Shaping a nanobody against a Pasteurellaceae redoxin

The surface this nanobody covers is a mostly polar patch of loops, short strands and parts of helices on a redoxin family protein from Pasteurellaceae. All structures and binding outcomes here are a model's predictions, not measurements.

Target sequence: MMKKIISLLIMMLSLNSYAQENSHLGHIPLKDLNQNQITLDKYQGKKIYIKAWASWCSICLAGLAEIEEISQKANNDIEIITIVSPGHKGEKTTNQFIEWYKGIESDYPNITVLLDEQGDFIKL

Starting nanobody: QVQLQESGGGLVQAGESLRLSCAASGGTSSILVMGWFRQAPGKEREFVASIKVRGGRTYAMDFVKGRFTISRDNSKNTLYLQMNSLKPEDTAVYYCAAAKTTSGTFYPDDYDYWGQGTQVTVSS

Predicted complex (target, then binder):
């Protein structure tokens, strides 16, 4: 009787952990700079630091150097992700953003940029 | 032109270790990420692990987590894959790859340069 209760609690904890990995954030359709489809579930098992930004935001652009510095210092079990929403809130289109960012990408060698083309992340 | 040369493959028994090396030469200053892929007979090339060149941040797939360690020697421009506790299912041709982007890097088309591959065979 006690063993059945303990087993149920362990299964419930495992199911809760699995359900959190399939949270709203983990399923948001993103793209990489080569436009491969990706979700944050790709990074499960890591702690994820997320920063949203926009190319027209000068304060955000200044902040990229700070994120780069954080990325160099952060524990490797943390994945540092930045997200831009092309075609939303005045942001460049997907192709325009990719072309623009590739021109500066080597200045931020530890920053990962993912694209929220459908605008689902920006609604959160 | 970036050139990648793998070495260190061979035949080993299950439970043993191997260390793969990948020497990079040519115009390597544009490289932001290096990684390892593997291809078993009749399967597609699959991502194993990656490292950001400047920050040293790593990612490894769950199927090798805790067994494989990716690392890089900046002074020798050499990428390593330490493979411990090898299993027969690890048998594959292992490829070194390099990318000019930090975005995604889970897919072969994210990588701009490829080595010729080194065979790893794990017998039971």
């Amino acid at each position: 009787m006690m063993k059945k209760i303990i087993s149920l609690l362990i299964m419930m904890l495992s199911l809760n952990s699995y359900a959190q990995e399939n949270s709203h954030l983990g399923h948001i359709p993103l793209k990489d700079l080569n436009q491969n489809q990706i979700t944050l579930d790709k990074y499960q098992g890591k702690k994820i630091y997320i920063k949203a930004w926009a190319s027209w935001c000068s304060i955000c652009l200044a902040g990229l150097a700070e994120i780069e510095e954080i990325s160099q210092k952060a524990n490797n079990d943390i994945e540092i992700i930045t997200i831009v929403s092309p075609g939303h809130k005045g942001e460049k289109t997907t192709n325009q953003f990719i072309e623009w960012y590739k021109g500066i990408e080597s200045d931020y060698p530890n920053i990962t940029v993912l694209l929220d083309e459908q605008g689902d992340f920006i609604k959160l | 032109q970036v050139q990648l040369q793998e070495s260190g493959g061979g035949l080993v028994q299950a439970g043993e270790s191997l260390r793969l090396s990948c020497a990079a030469s040519g115009g390597t200053s544009s490289i932001l990420v290096m990684g390892w892929f593997r291809q078993a007979p009749g399967k597609e090339r699959e991502f194993v692990a990656s490292i950001k060149v400047r920050g040293g941040r790593t990612y490894a797939m769950d199927f090798v987590k805790g067994r494989f360690t990716i690392s890089r020697d900046n002074s020798k421009n050499t990428l390593y894959l330490q493979m411990n506790s090898l299993k027969p299912e690890d048998t594959a041709v292992y490829y070194c790859a390099a990318a000019k982007t930090t975005s995604g890097t889970f897919y072969p088309d994210d990588y701009d340069y490829w080595g010729q591959g080194t065979q790893v065979t794990v017998s039971s």

Residues are numbered sequentially along each chain, not by an antibody scheme. Each round alters the running best, initially the starting nanobody.

What happens with G to D at position 56, T to S at position 58 and Y to F at position 59 in CDR2, plus T to F at position 102 in CDR3? The variant is far less likely to bind, by the model, and has no reliable pose. The binder's Y59 had hydrogen-bonded to the backbone of target K42, and its T102 lay against target P109. Losing hydroxyls or adding bulk could hurt, but no single substitution can be blamed.

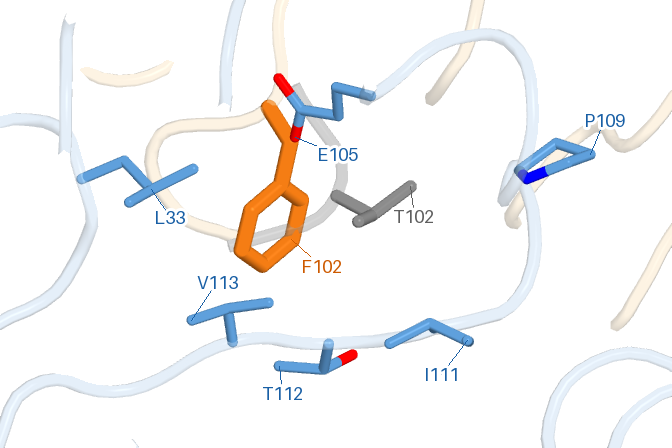
T to F at position 102, overlaid on the earlier pose near target E105, P109 and I111, with the old side chain gray, the new orange and the target's residues blue. Throughout, dashed lines are the polar contacts of just the one model drawn; the description keeps to bonds found in a majority of the models.

How does F to I at position 106, in CDR3, fare alone? It is predicted to weaken binding greatly. The binder's ring had nestled against target I38, K42 and Y43, and the variant cannot be placed confidently. Isoleucine is also hydrophobic, so the patch probably needs phenylalanine's particular shape and reach.

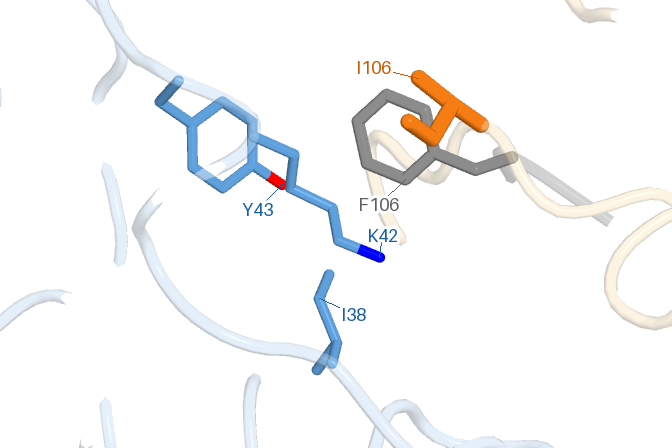
F to I at position 106, beside target I38, K42 and Y43.

What about T to L at position 58, S to N at position 103, F to Y at position 106 and D to H at position 109? Together they are predicted to destabilize the complex severely. The binder's Y106 keeps target K42 but loses I38 and Y43, while its N103 trades a hydrogen bond to the backbone of target L33 for one to I111. Its L58 and H109 still reach target N76 and N36, respectively. Poorer ring packing may contribute, though it is not isolated.

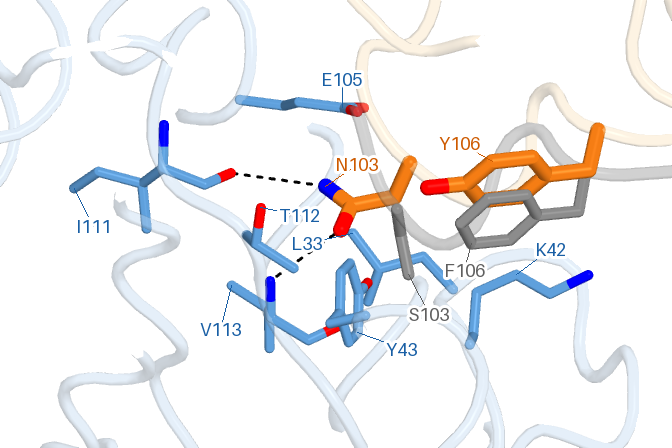
S to N at position 103 and F to Y at position 106, with target L33, K42, Y43 and I111.

Suppose the substitutions are L to K at position 32 in CDR1, K to R at position 52 and G to S at position 55 in CDR2, and S to T at position 103 in CDR3: what follows? A much weaker binder is expected, with no dependable pose. Previously, binder L32 rested on target E105, S106 and P109, binder K52 formed a salt bridge with target E79, and binder S103 bonded to the backbone of target L33 and V113. Added bulk might crowd these sites, but the cause remains unresolved.

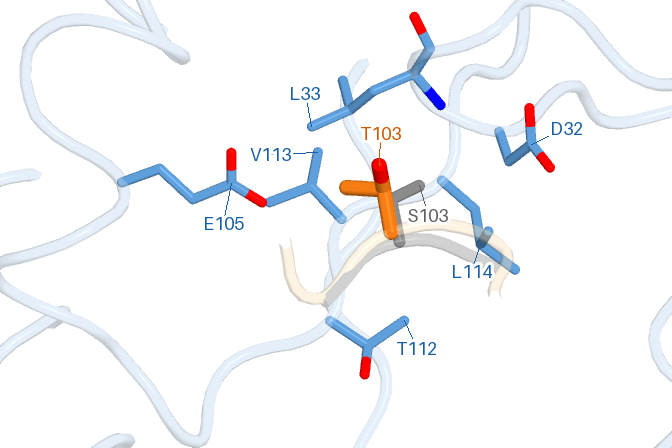
S to T at position 103, overlaid on the earlier pose near target D32, L33 and V113.

What does T to F at position 58 do by itself? Predicted binding stays about the same, and the starting design remains the running best. The binder's backbone still hydrogen-bonds to target K46 and N76, while the ring lies against N76 in place of threonine's side-chain bond. That hydroxyl therefore seems replaceable.

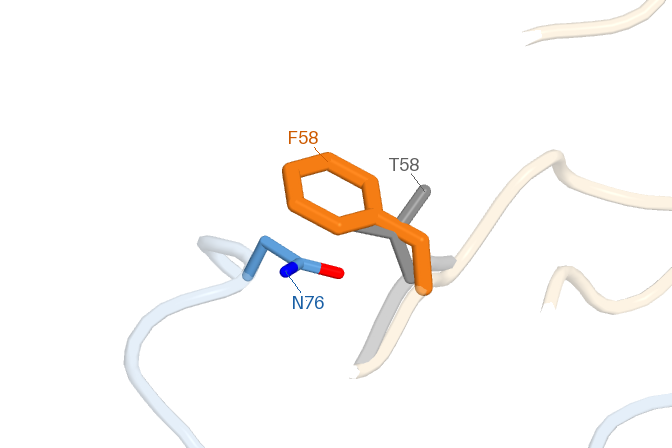
T to F at position 58, next to target N76.

How does CDR3 respond to T to S at position 101, G to T at position 104, D to N at position 109 and D to N at position 110? The combination is predicted to strengthen binding, and all four carry forward in the new running best. The binder's D110 had sat close to target D32, pairing two negative charges. Its neutral replacement hydrogen-bonds to D32 and keeps the bonds to target N34 and N36. Where glycine only grazed the surface, binder T104 now bonds to target D32 and packs against I38. Binder S101 and N109 preserve the bonds to target E105 and N36, respectively, although binder K52 loses its salt bridge. Replacing repulsion with hydrogen bonds plausibly explains the gain, but the credit belongs to the group.

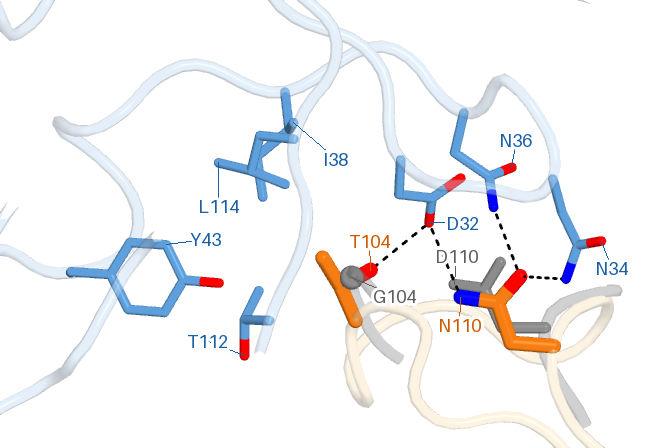
D to N at position 110 and G to T at position 104, with target D32, N34, N36 and I38.

What comes of T to S at position 102? The model predicts little change in binding, so threonine stays. Serine retains both backbone and side-chain hydrogen bonds to target E105 and still touches P109, losing only the packing on E105. The methyl group apparently adds little.

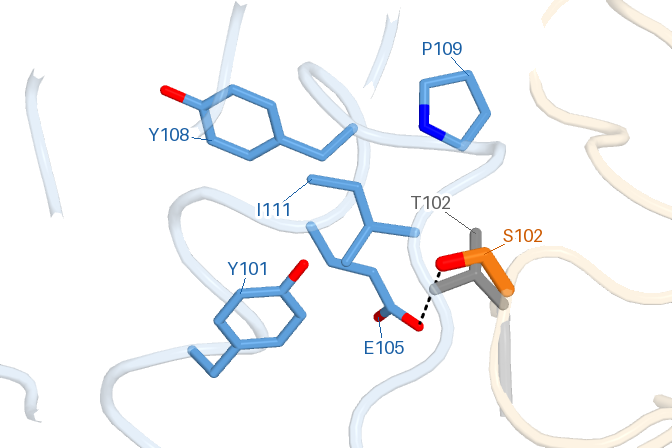
T to S at position 102, near target E105 and P109.

And R to T at position 54, in CDR2? The complex is predicted to be about as stable, and the running best stands. Either residue leans on target P109 and bonds through its own backbone to target N110, suggesting that arginine's length and charge are unnecessary here.

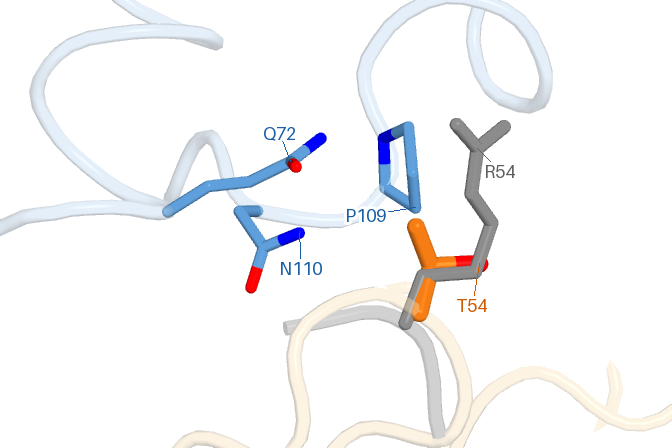
R to T at position 54, near target P109 and N110.

What results from L to G at position 32, G to P at position 55, T to A at position 58 and S to G at position 103? This set is predicted to diminish binding. The binder's G103 lacks serine's hydrogen bonds to target D32 and L33, its A58 holds target N76 only through the backbone, and its G32 has no lasting contact. Binder P55 gains a contact with target Q72, but the combined losses seem to outweigh it.

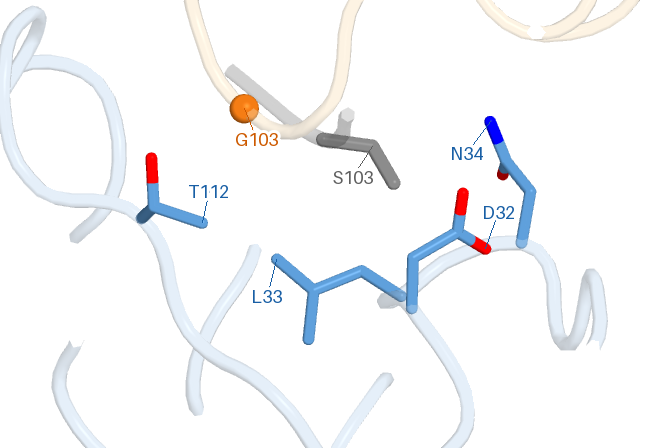
S to G at position 103, with target D32, L33 and T112.

Where do T to Y at position 102, F to D at position 106, Y to H at position 107 and N to Q at position 110 lead? Binding becomes far less likely, by the model, which settles on no pose. The substitutions put a charge where the binder's ring met target I38 and Y43, and lengthen the amide that bonded to target D32, N34 and N36. Either could be costly, as could the other two changes.

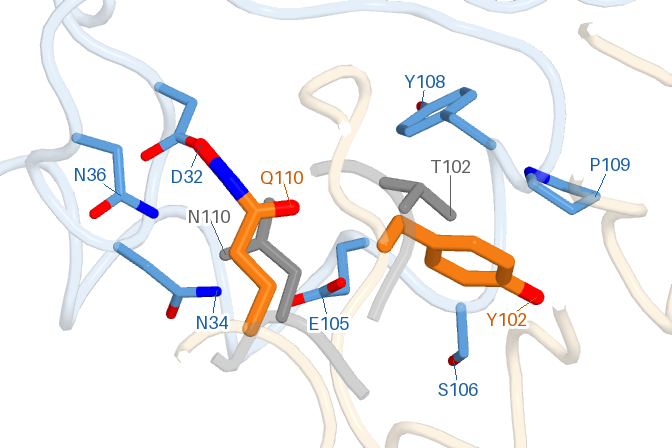
T to Y at position 102 and N to Q at position 110, with target D32, N34, N36, E105 and P109.

What is the effect of T to K at position 104? It is predicted to destabilize the complex sharply, leaving no trustworthy pose. Lysine might seem a natural partner for target D32, but threonine fitted against both D32 and I38. Since glycine was also accommodated, the space probably suits only small residues.

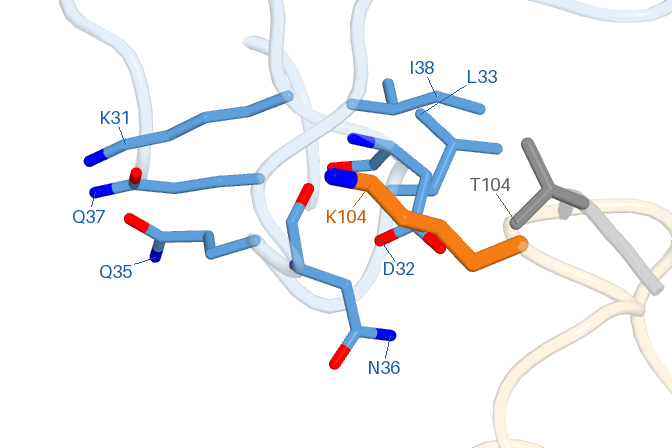
T to K at position 104, overlaid on the earlier pose near target D32 and I38.

How about R to T at position 54, S to D at position 101, F to W at position 106 and Y to I at position 107? The result is expected to be a far weaker binder. Binder D101 gains a bond to target N34 but puts a negative charge beside target E105, serine's former partner. Binder I107 loses tyrosine's bond to the backbone of target Q37, and binder N109 lets go of target N36. Binder W106 keeps the ring's partners and T54 was harmless alone, so suspicion falls mainly on positions 101 and 107.

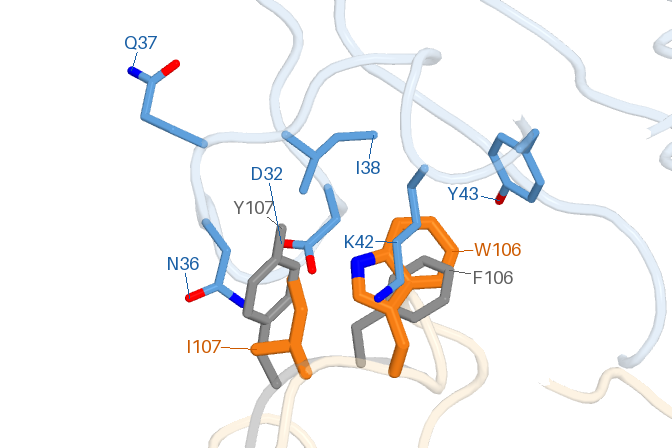
F to W at position 106 and Y to I at position 107, with target N36, Q37, I38, K42 and Y43.

What follows from R to P at position 57, T to S at position 58, S to T at position 103 and Y to S at position 107? Predicted binding weakens drastically, and no pose is convincing. The binder's R57 had hydrogen-bonded to the backbone of target S71, A74 and I78, which proline cannot do. Serine also lacks the reach of binder Y107 toward target N36 and Q37. These effects cannot be separated.

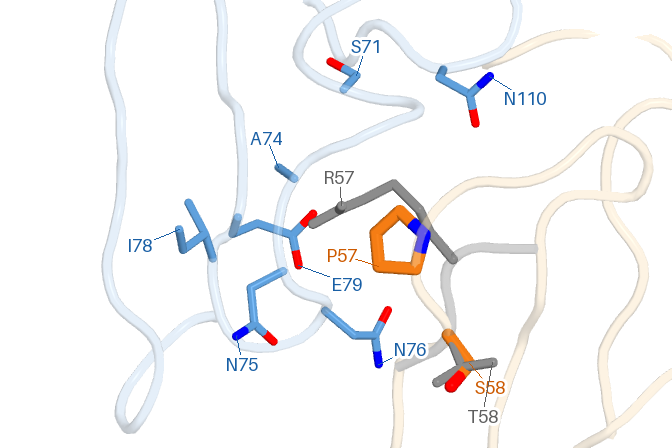
R to P at position 57 and T to S at position 58, overlaid on the earlier pose near target S71, A74, N76 and I78.

What does T to P at position 105, in CDR3, bring? It is predicted to boost binding and joins the running best. Neither residue touches the target consistently, so contacts do not explain the gain. Proline restricts the backbone and may steady the loop between the binder's T104 and F106.

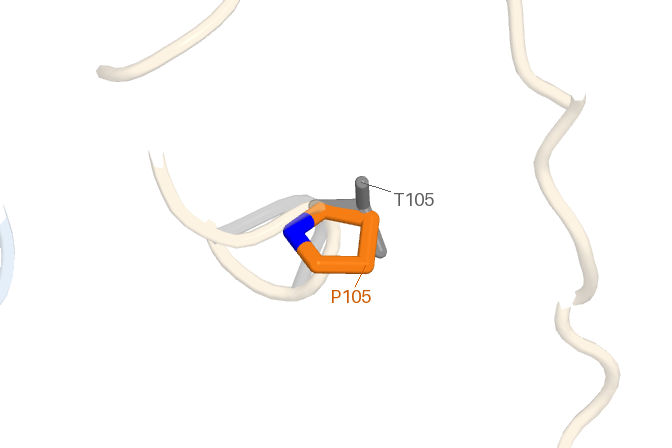
T to P at position 105, with no target residue close enough to draw.

With that proline present, how does T to S at position 102 fare? Predicted binding is again essentially unchanged, and threonine is retained. The hydrogen bonds to target E105 and the contact with P109 persist, as expected if either small hydroxyl side chain serves.

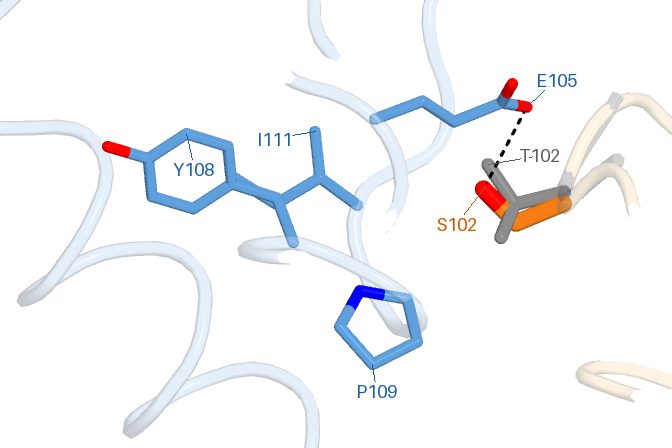
T to S at position 102, beside target E105 and P109.

The overall best combines the four substitutions of round six with P105. It is expected to be a much stronger binder than the start, and its interface is modelled with confidence.

Final nanobody: QVQLQESGGGLVQAGESLRLSCAASGGTSSILVMGWFRQAPGKEREFVASIKVRGGRTYAMDFVKGRFTISRDNSKNTLYLQMNSLKPEDTAVYYCAAAKSTSTPFYPNNYDYWGQGTQVTVSS

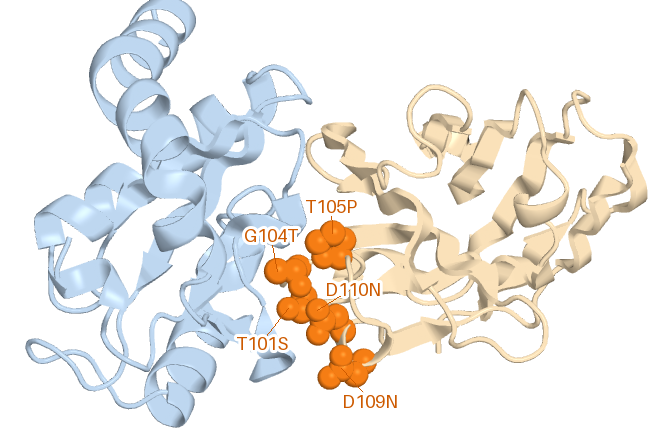
The final complex, with the target pale blue, the binder pale orange and side chains differing from the start as orange spheres.

The predictions favor a CDR3 that offers neutral hydrogen-bonding groups to the target's acids and amides. That means small hydroxyl residues at binder positions 101 and 102 for target E105 and at 103 and 104 for target D32, with asparagines at 109 and 110 along target D32, N34 and N36. They also favor phenylalanine at 106 against target I38, K42 and Y43, and proline at 105. Binder R57, Y59 and Y107 bond to the target's backbone and seem worth keeping, though none was changed alone, while positions 54 and 58 show some tolerance. The clearest things to avoid are isoleucine at 106 and lysine at 104, and, more tentatively, negative charges facing target D32 or E105.